The feature that stands out at this site is a phenylalanine, the only aromatic side chain among the target residues that the binder meets. It sits on a helix close to a lysine, and nearby loops add prolines, a valine and a leucine. The patch is therefore mostly greasy, with polar and positively charged spots at its edges. It belongs to a DUF2505 domain-containing protein from Mycobacterium, and the binder is a minibinder of 76 residues.

Target sequence: MAQASKQFVCNYDAPLDDVMAMLLDEGFRNKVCEAQGLLSHDVSITKEGDTTLVAIDKQQPMAGLPSVATKFLGARTDVRQRETWTGADMTLTLEIPGKPGGGSGNVSVVSKDGKTVETVEINVEVNVPLVGGKVAGIIIDQFVAAMEAEYEVGKSWLAGER
Starting binder sequence: MSLEEKQEKIYEEFEELKKNNGPEEVIIKFAELLKGEDSIELIFAYLNLMSKYAKEFPKDEREKLKDKVIEALDSN

Structure prediction before any mutation:
């Protein structure tokens, strides 16, 4: 079993409540998916008591990635992202159906000097002999690129582009 | 040919390569066979054999062999 982990930090020039409203807005999540170059996406957000469930099903293009990744993930791969939010804290899972890997992570969103810091931590496991570590690293790099796209959309959204 | 027969053929090819080649050459040649394979089950058969073989060597040599597999898979 091979793993890769990464932390990503988003600094938003906006109050905590505005950032939280954005992160739990279906319009925002759909805009993020559109910015990420996905082949397809479906976003669903459901409130259940004190928790909010975010479900994102997406089809990721893998063209242009090293063959060590596409051998195991294919030219296109389905990703099921599931988030469970309690207040400004979240846990997530990434499932890749029929593939030898997956991910888990967490997010915390805190107020700092009237602004907002979102800290994202992700862990990816790939169960492939010999080369799983390389594949996990490639998946982590793709997740970071997705987070960079989310951050750019988020800055625009908070500035009024909706 | 059944999956089991294909897996046995892969094992036989691996043993034959070891007769005439050093460990780096064995890994490189076997990784090239892997590149042409589309069956996930057979891809794992190749990887399991190479992984078992690499474990016969000290850690520093094992890491070199792993790097050769990755390099071979990413070359044209």
């Amino acid at each position: 079993m091979a793993q890769a982990s990464k932390q990503f930090v988003c600094n938003y020039d906006a109050p905590l409540d505005d950032v939280m409203a954005m992160l739990l807005d279906e319009g925002f999540r759909n805009k993020v998916c559109e910015a990420q170059g996905l082949l397809s996406h479906d976003v669903s957000i459901t409130k259940e008591g004190d928790t909010t469930l975010v479900a994102i099903d997406k089809q990721q293009p893998m063209a242009g990635l090293p063959s060590v990744a596409t051998k195991f993930l294919g030219a296109r791969t389905d990703v099921r992202q599931r988030e469970t939010w309690t207040g400004a804290d979240m846990t997530l899972t990434l499932e890749i159906p029929g593939k030898p890997g997956g991910g888990s992570g967490n997010v915390s969103v805190v107020s700092k000097d009237g602004k907002t810091v979102e800290t994202v931590e992700i862990n990816v496991e790939v169960n492939v002999p010999l080369v799983g570590g390389k594949v996990a690293g490639i998946i982590i790099d793709q997740f970071v690129a997705a987070m960079e796209a989310e951050y750019e959309v988020g800055k625009s959204w908070l500035a009024g582009e909706r | 040919m059944s999956l089991e027969e294909k897996q046995e053929k892969i094992y036989e090819e691996f043993e034959e390569l070891k007769k005439n080649n050093g460990p780096e050459e064995v890994i490189i040649k076997f990784a090239e066979l892997l590149k042409g394979e589309d069956s996930i089950e057979l891809i794992f058969a190749y990887l399991n054999l190479m992984s078992k073989y690499a474990k016969e060597f000290p850690k520093d040599e094992r890491e070199k062999l792993k790097d050769k597999v990755i390099e071979a898979l990413d070359s044209n």

In the starting model, helix 3 of the binder laid Ile40, Ile43, Phe44 and Leu47 against the target's Phe72 and its surroundings. Helix 4 covered the target's Leu130, Val131 and Lys134, and its end reached Ser67 and Val68. Each step below changed the baseline, meaning the best design so far, and edits were carried forward only when the result was predicted to be better. Every gain, loss or lack of change described here, like every structure, was computed and not measured in a laboratory.

The first step made two edits on helix 4, Ile70 to Trp and Asp74 to Phe. Ile70 had packed against the target's Val131 and Lys134, while the side chain of Asp74 had hydrogen-bonded to Ser67 and to the backbone of Ser67 and Val68. Together the edits were expected to hurt badly, and the baseline stood. The model no longer placed the binder with confidence, so there were no new contacts to read. Probably two bulky aromatics fitted poorly here, and Phe cannot replace the hydrogen bonds of Asp.

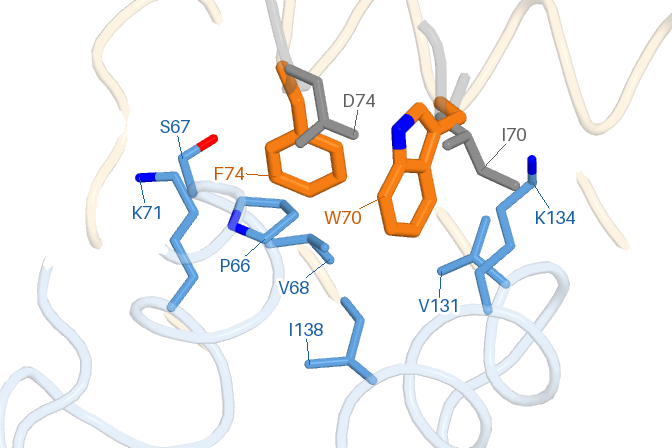
Binder edits Ile70 to Trp and Asp74 to Phe near the target's Ser67, Val68, Val131 and Lys134, with old side chains gray, new ones orange and target residues blue. The close-ups each come from a single predicted structure, whose polar contacts are dashed; the text follows the consensus of the predictions, so the two can differ.

The next step tested Leu73 to Glu, also on helix 4. Leu73 had packed on the target's Val68, and its backbone had hydrogen-bonded to Ser67. This single edit was expected to hurt badly, so it was dropped. Again the binding pose became uncertain. A likely reason is that a charged side chain was put where a greasy one had rested on a valine.

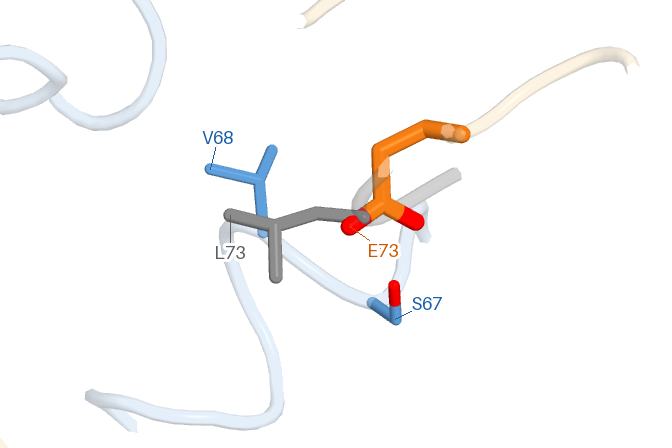
Binder edit Leu73 to Glu near the target's Ser67 and Val68, with the variant laid onto the earlier design's pose.

On helix 3, Phe44 to Arg was then paired with Asn48 to Leu. Phe44 had packed on the target's Phe72, Pro100, Val128 and Pro129; Asn48 had only grazed Pro129. The pair was expected to hurt, and the baseline was kept. Arg44 hydrogen-bonded to the backbone of Asn127 but lost the packing of Phe44, while Leu48 did pack on Pro129. One polar contact probably did not repay the lost aromatic packing, though the pairing leaves each edit's share unknown.

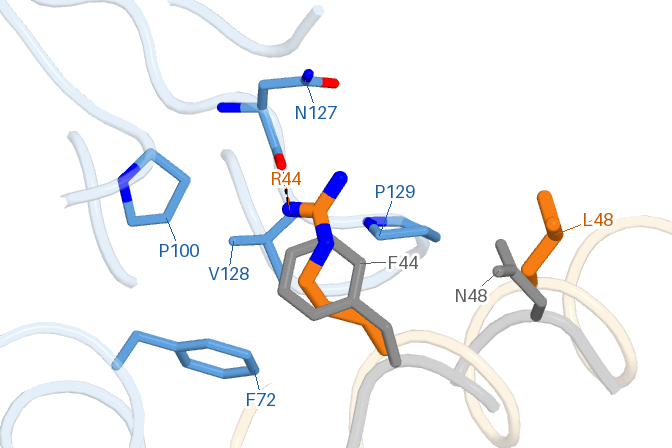
Binder edits Phe44 to Arg and Asn48 to Leu near the target's Phe72, Pro100, Asn127, Val128 and Pro129.

Another pair followed: Ser51 to Glu on helix 3 and Ile70 to Val on helix 4. Ser51 had made only slight contact with the target's Pro129 and Leu130, and Ile70 had packed on Val131 and Lys134. This step was expected to help, and both edits entered the baseline. Glu51 packed on Pro129 and Leu130, and its side chain hydrogen-bonded to the backbone of Leu130. Val70 touched Val68 and Lys134. Glu's longer, polar side chain may account for the added contacts at position 51, but the gain cannot be divided between the edits.

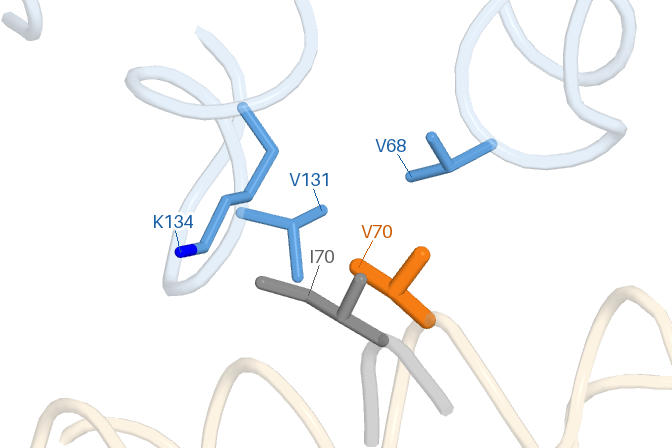
Binder edit Ile70 to Val near the target's Val68, Val131 and Lys134.

Ile40 to Val and Asp74 to Asn came next. Ile40, on helix 3, had packed on the target's Phe72. Asp74 now packed on Pro66 and Ser67, with side-chain hydrogen bonds to Ser67 and to its backbone. The combination was expected to hurt badly and was not kept. Val40 made no lasting contact with the target, and Asn74 held only a hydrogen bond to the backbone of Val68. The smaller Val and the uncharged Asn each came with lost contacts, so either could have contributed.

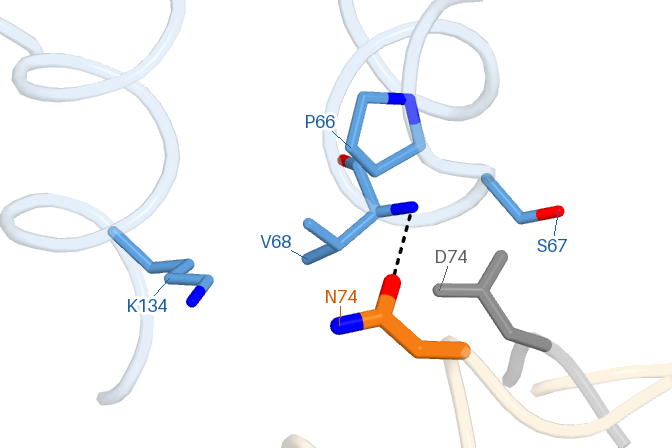
Binder edit Asp74 to Asn near the target's Pro66, Ser67, Val68 and Lys134.

The following step joined Phe44 to Trp with Lys66 to Ile. Phe44 was packing on the target's Phe72, Val128 and Pro129, and Lys66, on helix 4, on Leu130. Here the predictions moved upward: the pair was expected to help and became part of the baseline. Trp44 kept the contacts of Phe44 and added Pro100, while Ile66 touched both Leu130 and Lys134. Larger aromatic surface at one position and greasier surface at the other both plausibly suit this patch, but their effects were not separated.

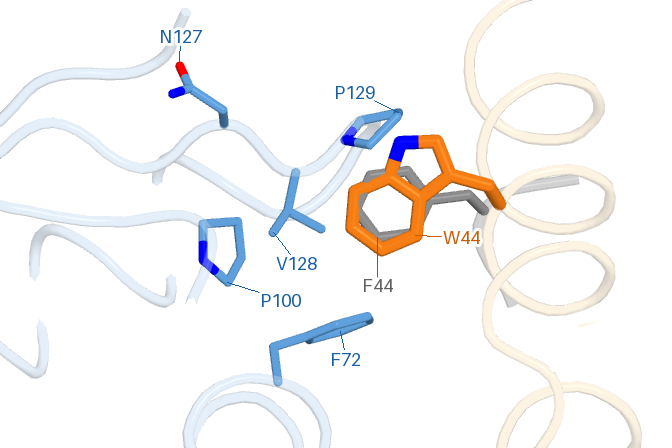
Binder edit Phe44 to Trp near the target's Phe72, Pro100, Asn127, Val128 and Pro129.

Two neighbors on helix 3 were then changed, Met50 to Asp and Glu51 to Tyr. Met50 had packed on the target's Leu130; Glu51 had packed on Pro129 and Leu130 and hydrogen-bonded to the Leu130 backbone. The double edit was expected to hurt badly, leaving the baseline as it was. No trustworthy pose remained. Placing a charge at position 50, against a leucine, is one probable cause, but the loss of Glu51 may matter as well.

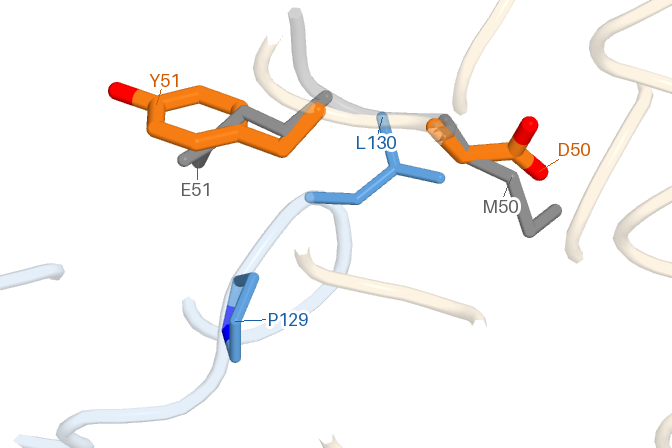
Binder edits Met50 to Asp and Glu51 to Tyr near the target's Pro129 and Leu130.

Lys35 to Arg, on helix 2, was combined with Leu73 to Tyr. Lys35 had used its backbone to hydrogen-bond to the target's Lys71; Leu73 had packed on Val68 and bonded through its backbone to Ser67. The step was expected to hurt and was set aside. Arg35 kept its backbone bond. Tyr73 packed on Ser67, Val68 and Lys71, but its backbone bond to Ser67 was gone, as was the side-chain bond from Asp74 to Ser67. The bulkier Tyr may have disturbed this small polar network.

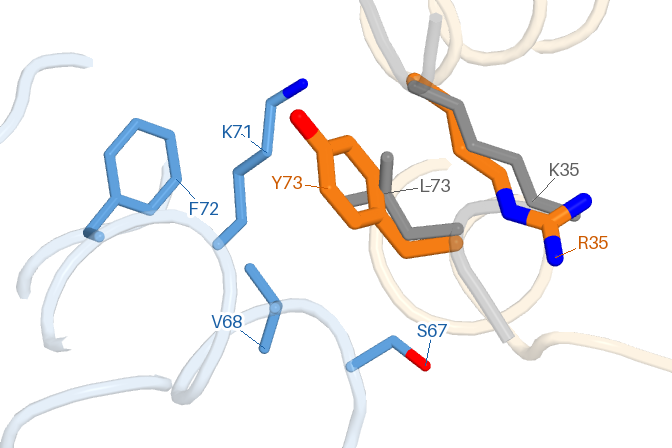
Binder edits Lys35 to Arg and Leu73 to Tyr near the target's Ser67, Val68, Lys71 and Phe72.

Glu51 to Val was next, together with Asp67 to Glu on helix 4. Glu51 held its contacts with the target's Pro129 and Leu130, and Asp67 formed a salt bridge with Lys134. These edits were expected to hurt badly, so neither was carried forward, and the modelled pose was again unreliable. Val cannot make the side-chain hydrogen bond of Glu51, which may explain part of the loss. Glu67 kept the negative charge, but its own effect is hidden by the pairing.

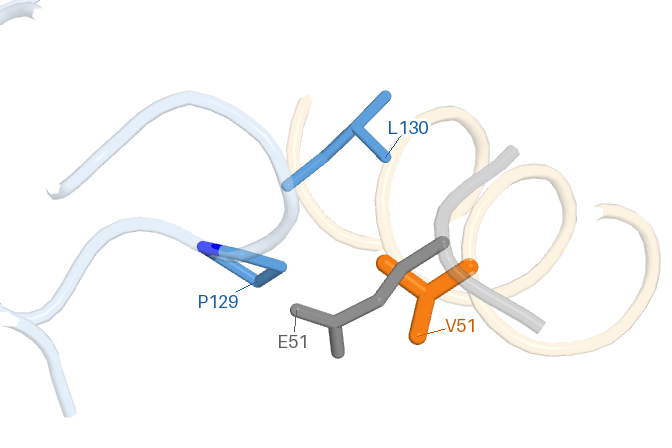
Binder edit Glu51 to Val near the target's Pro129 and Leu130.

A single edit, Asn48 to Lys, returned to helix 3, where Asn48 was now packing on the target's Pro129. It was expected to hurt, and Asn stayed in the baseline. Lys48 still packed on Pro129, and Leu47 and Val70 both gained contact with Val131. However, backbone hydrogen bonds from Leu34 and Glu37 to Lys71 disappeared, along with the bond from Asp74 to Ser67. Those losses may underlie the result, although the contacts do not show why an edit at position 48 would cause them.

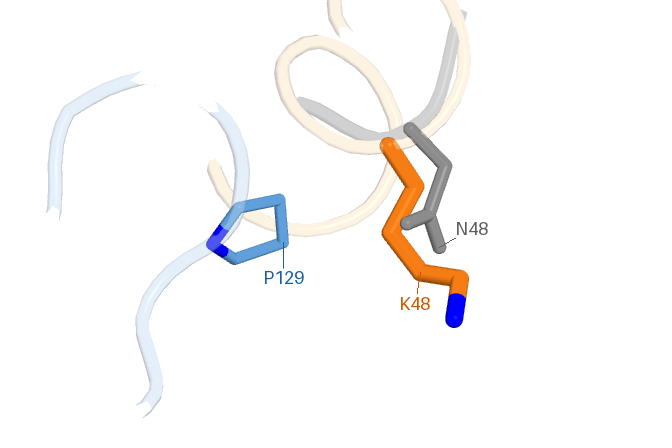
Binder edit Asn48 to Lys near the target's Pro129.

Leu47 to Gln and Glu51 to Lys were made together on the same helix. Leu47 had packed on the target's Phe72, Pro129 and Leu130, beside the familiar contacts of Glu51. The step was expected to hurt badly, and the baseline did not change. Confidence in the pose was lost. A polar Gln in a greasy pocket is a reasonable suspect, but Lys51 also reversed a charge.

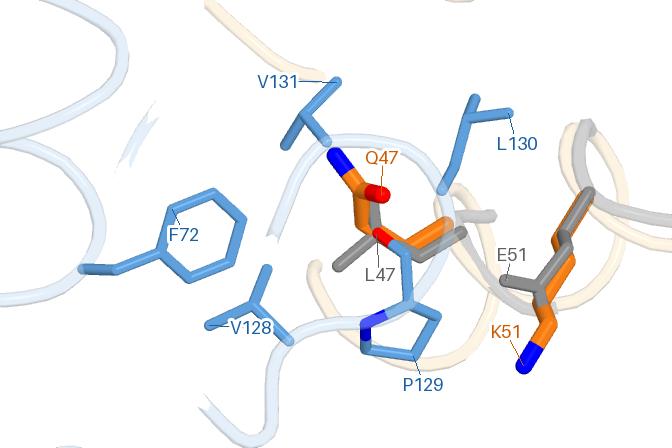
Binder edits Leu47 to Gln and Glu51 to Lys near the target's Phe72, Val128, Pro129, Leu130 and Val131.

Subtler changes followed in Ile43 to Leu and Ile66 to Val. Ile43 had packed on the target's Lys71 and Phe72, and Ile66 on Leu130 and Lys134. Even so, the pair was expected to hurt and was rejected. Leu43 kept Lys71 but lost Phe72, which Ile40 now touched instead; Val66 retained both of its partners. Leu34 also lost its backbone bond to Lys71. Similar greasiness evidently did not guarantee an equal fit, but the culprit is unclear.

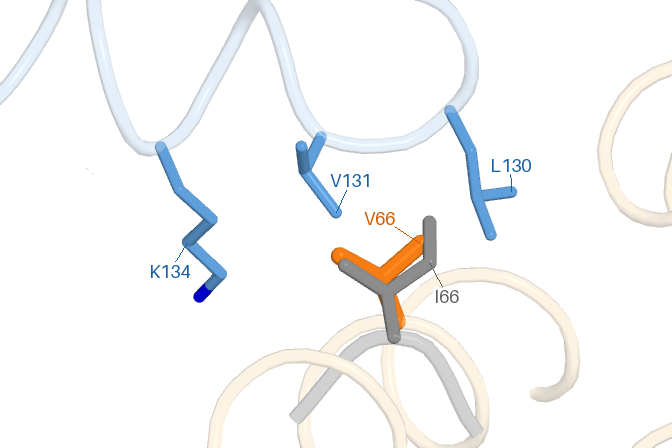
Binder edit Ile66 to Val near the target's Leu130, Val131 and Lys134.

Glu51 to Thr then accompanied Leu73 to Asn. The first position was in contact with the target's Pro129 and Leu130, the second with Ser67 and Val68. Together they were expected to hurt badly, and both were discarded. No dependable pose came out of the model. Thr is shorter than Glu and Asn is more polar than Leu, so contacts could have weakened at both ends of the interface.

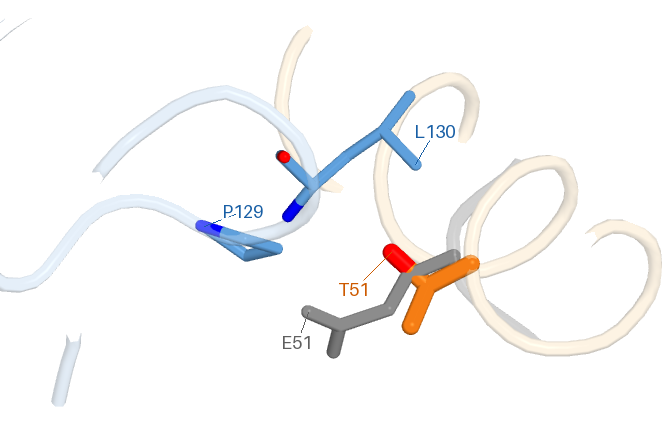
Binder edit Glu51 to Thr near the target's Pro129 and Leu130.

Glu37 to Gly tested the loop between helices 2 and 3. Glu37 had met the target through its backbone, hydrogen-bonded to Lys71. The edit was expected to hurt, and the baseline kept Glu. Gly37 made no steady contact, though Ile40 regained Phe72. Since Gly is the most flexible residue, it may have held the loop less firmly in place for that bond.

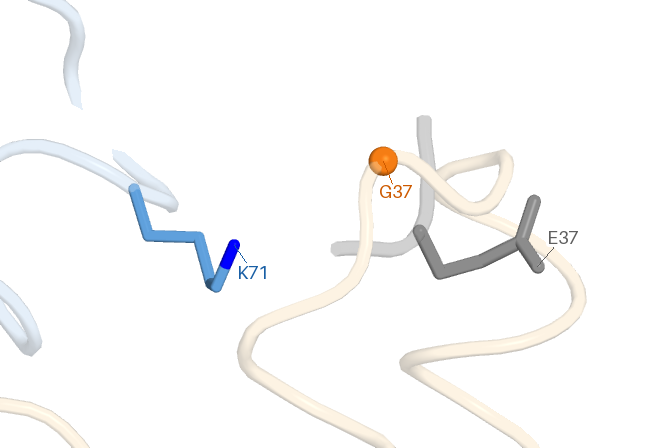
Binder edit Glu37 to Gly near the target's Lys71.

Asp74 to Ala was tried alone, removing a side chain that had packed on the target's Pro66 and Ser67 and hydrogen-bonded to Ser67. This, too, was expected to hurt, and Asp was retained. Ala74 made only faint contact with Ser67. Leu73 gained Lys71, while Leu34 lost its backbone bond to that residue. The simplest reading is that Ala cannot form the side-chain hydrogen bonds of Asp.

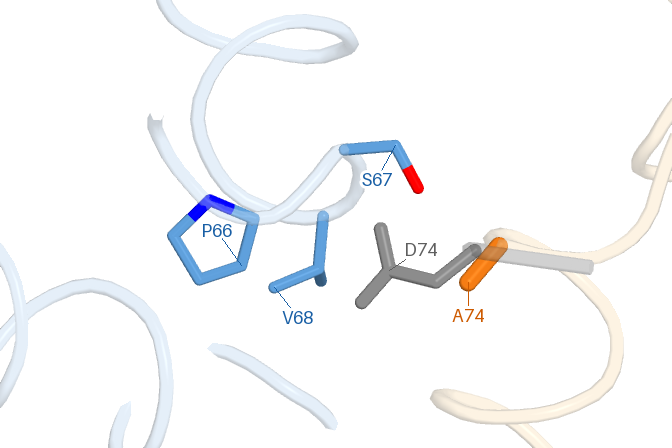
Binder edit Asp74 to Ala near the target's Pro66, Ser67 and Val68.

Gly36 to Ser, at the end of helix 2, was paired with Met50 to Phe. Gly36 had lightly touched the target's Lys71, and Met50 had packed on Leu130. The pair was expected to hurt, so the baseline remained. Ser36 lost its slight contact, Phe50 still packed on Leu130, and Trp44 gained Asn127. These contacts do not explain the decline.

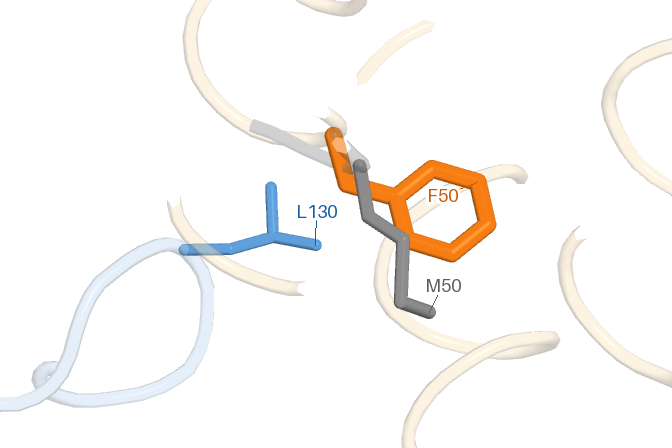
Binder edit Met50 to Phe near the target's Leu130.

Finally, Leu47 to Ile changed only the shape of a greasy side chain that packed on the target's Phe72, Pro129 and Leu130. It was expected to help and joined the baseline. Ile47 touched the same three residues, while Val69 lost its contact with Leu130. The contact list gives no clear reason for the gain; a better fit of the branched side chain is only a possibility.

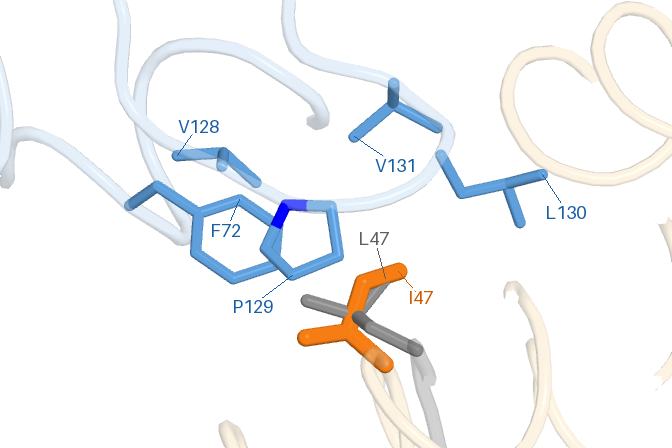
Binder edit Leu47 to Ile near the target's Phe72, Val128, Pro129, Leu130 and Val131.

That last baseline was the best design overall, predicted to be far better than the start. It carries Phe44 to Trp, Leu47 to Ile, Ser51 to Glu, Lys66 to Ile and Ile70 to Val.

Final binder sequence: MSLEEKQEKIYEEFEELKKNNGPEEVIIKFAELLKGEDSIELIWAYINLMEKYAKEFPKDEREKLIDKVVEALDSN

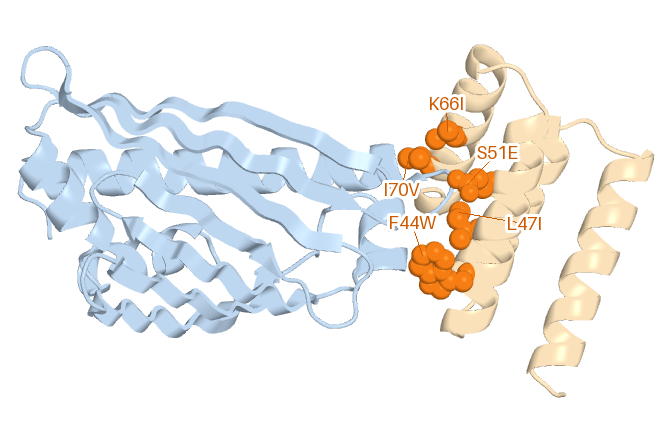
The whole final complex, with the target pale blue, the binder pale orange and the side chains that differ from the start shown as orange spheres.

For this target, the predictions favor a greasy center with polar contacts around it. Positions 43, 44 and 47 carry the center, facing the target's Phe72 and the nearby loops. They favor a large aromatic at 44 and Ile at 47, and Ile43 is best left alone; Arg at 44 and Gln at 47 fared poorly, though each in company. Met50 and Ile66 cover Leu130, where greasy side chains look suitable, and a charge at 50 looks risky. Glu51 appears valuable for its reach to the Leu130 backbone: Tyr, Val, Lys and Thr there all accompanied severe predicted losses, but always beside a second edit. On helix 4, Leu73 should stay greasy and modest in size, with Glu the clearest thing to avoid. Asp74 should keep its hydrogen bonds to Ser67, since removing them with Ala alone was expected to hurt. Val70 suits its spot better than Trp appears to, again with doubt from paired edits. Asp67 offers a negative charge to Lys134 and is worth keeping. Near Lys71, the binder relies on its backbone at positions 34, 35 and 37, so the loop's shape matters, and Gly at 37 is best avoided.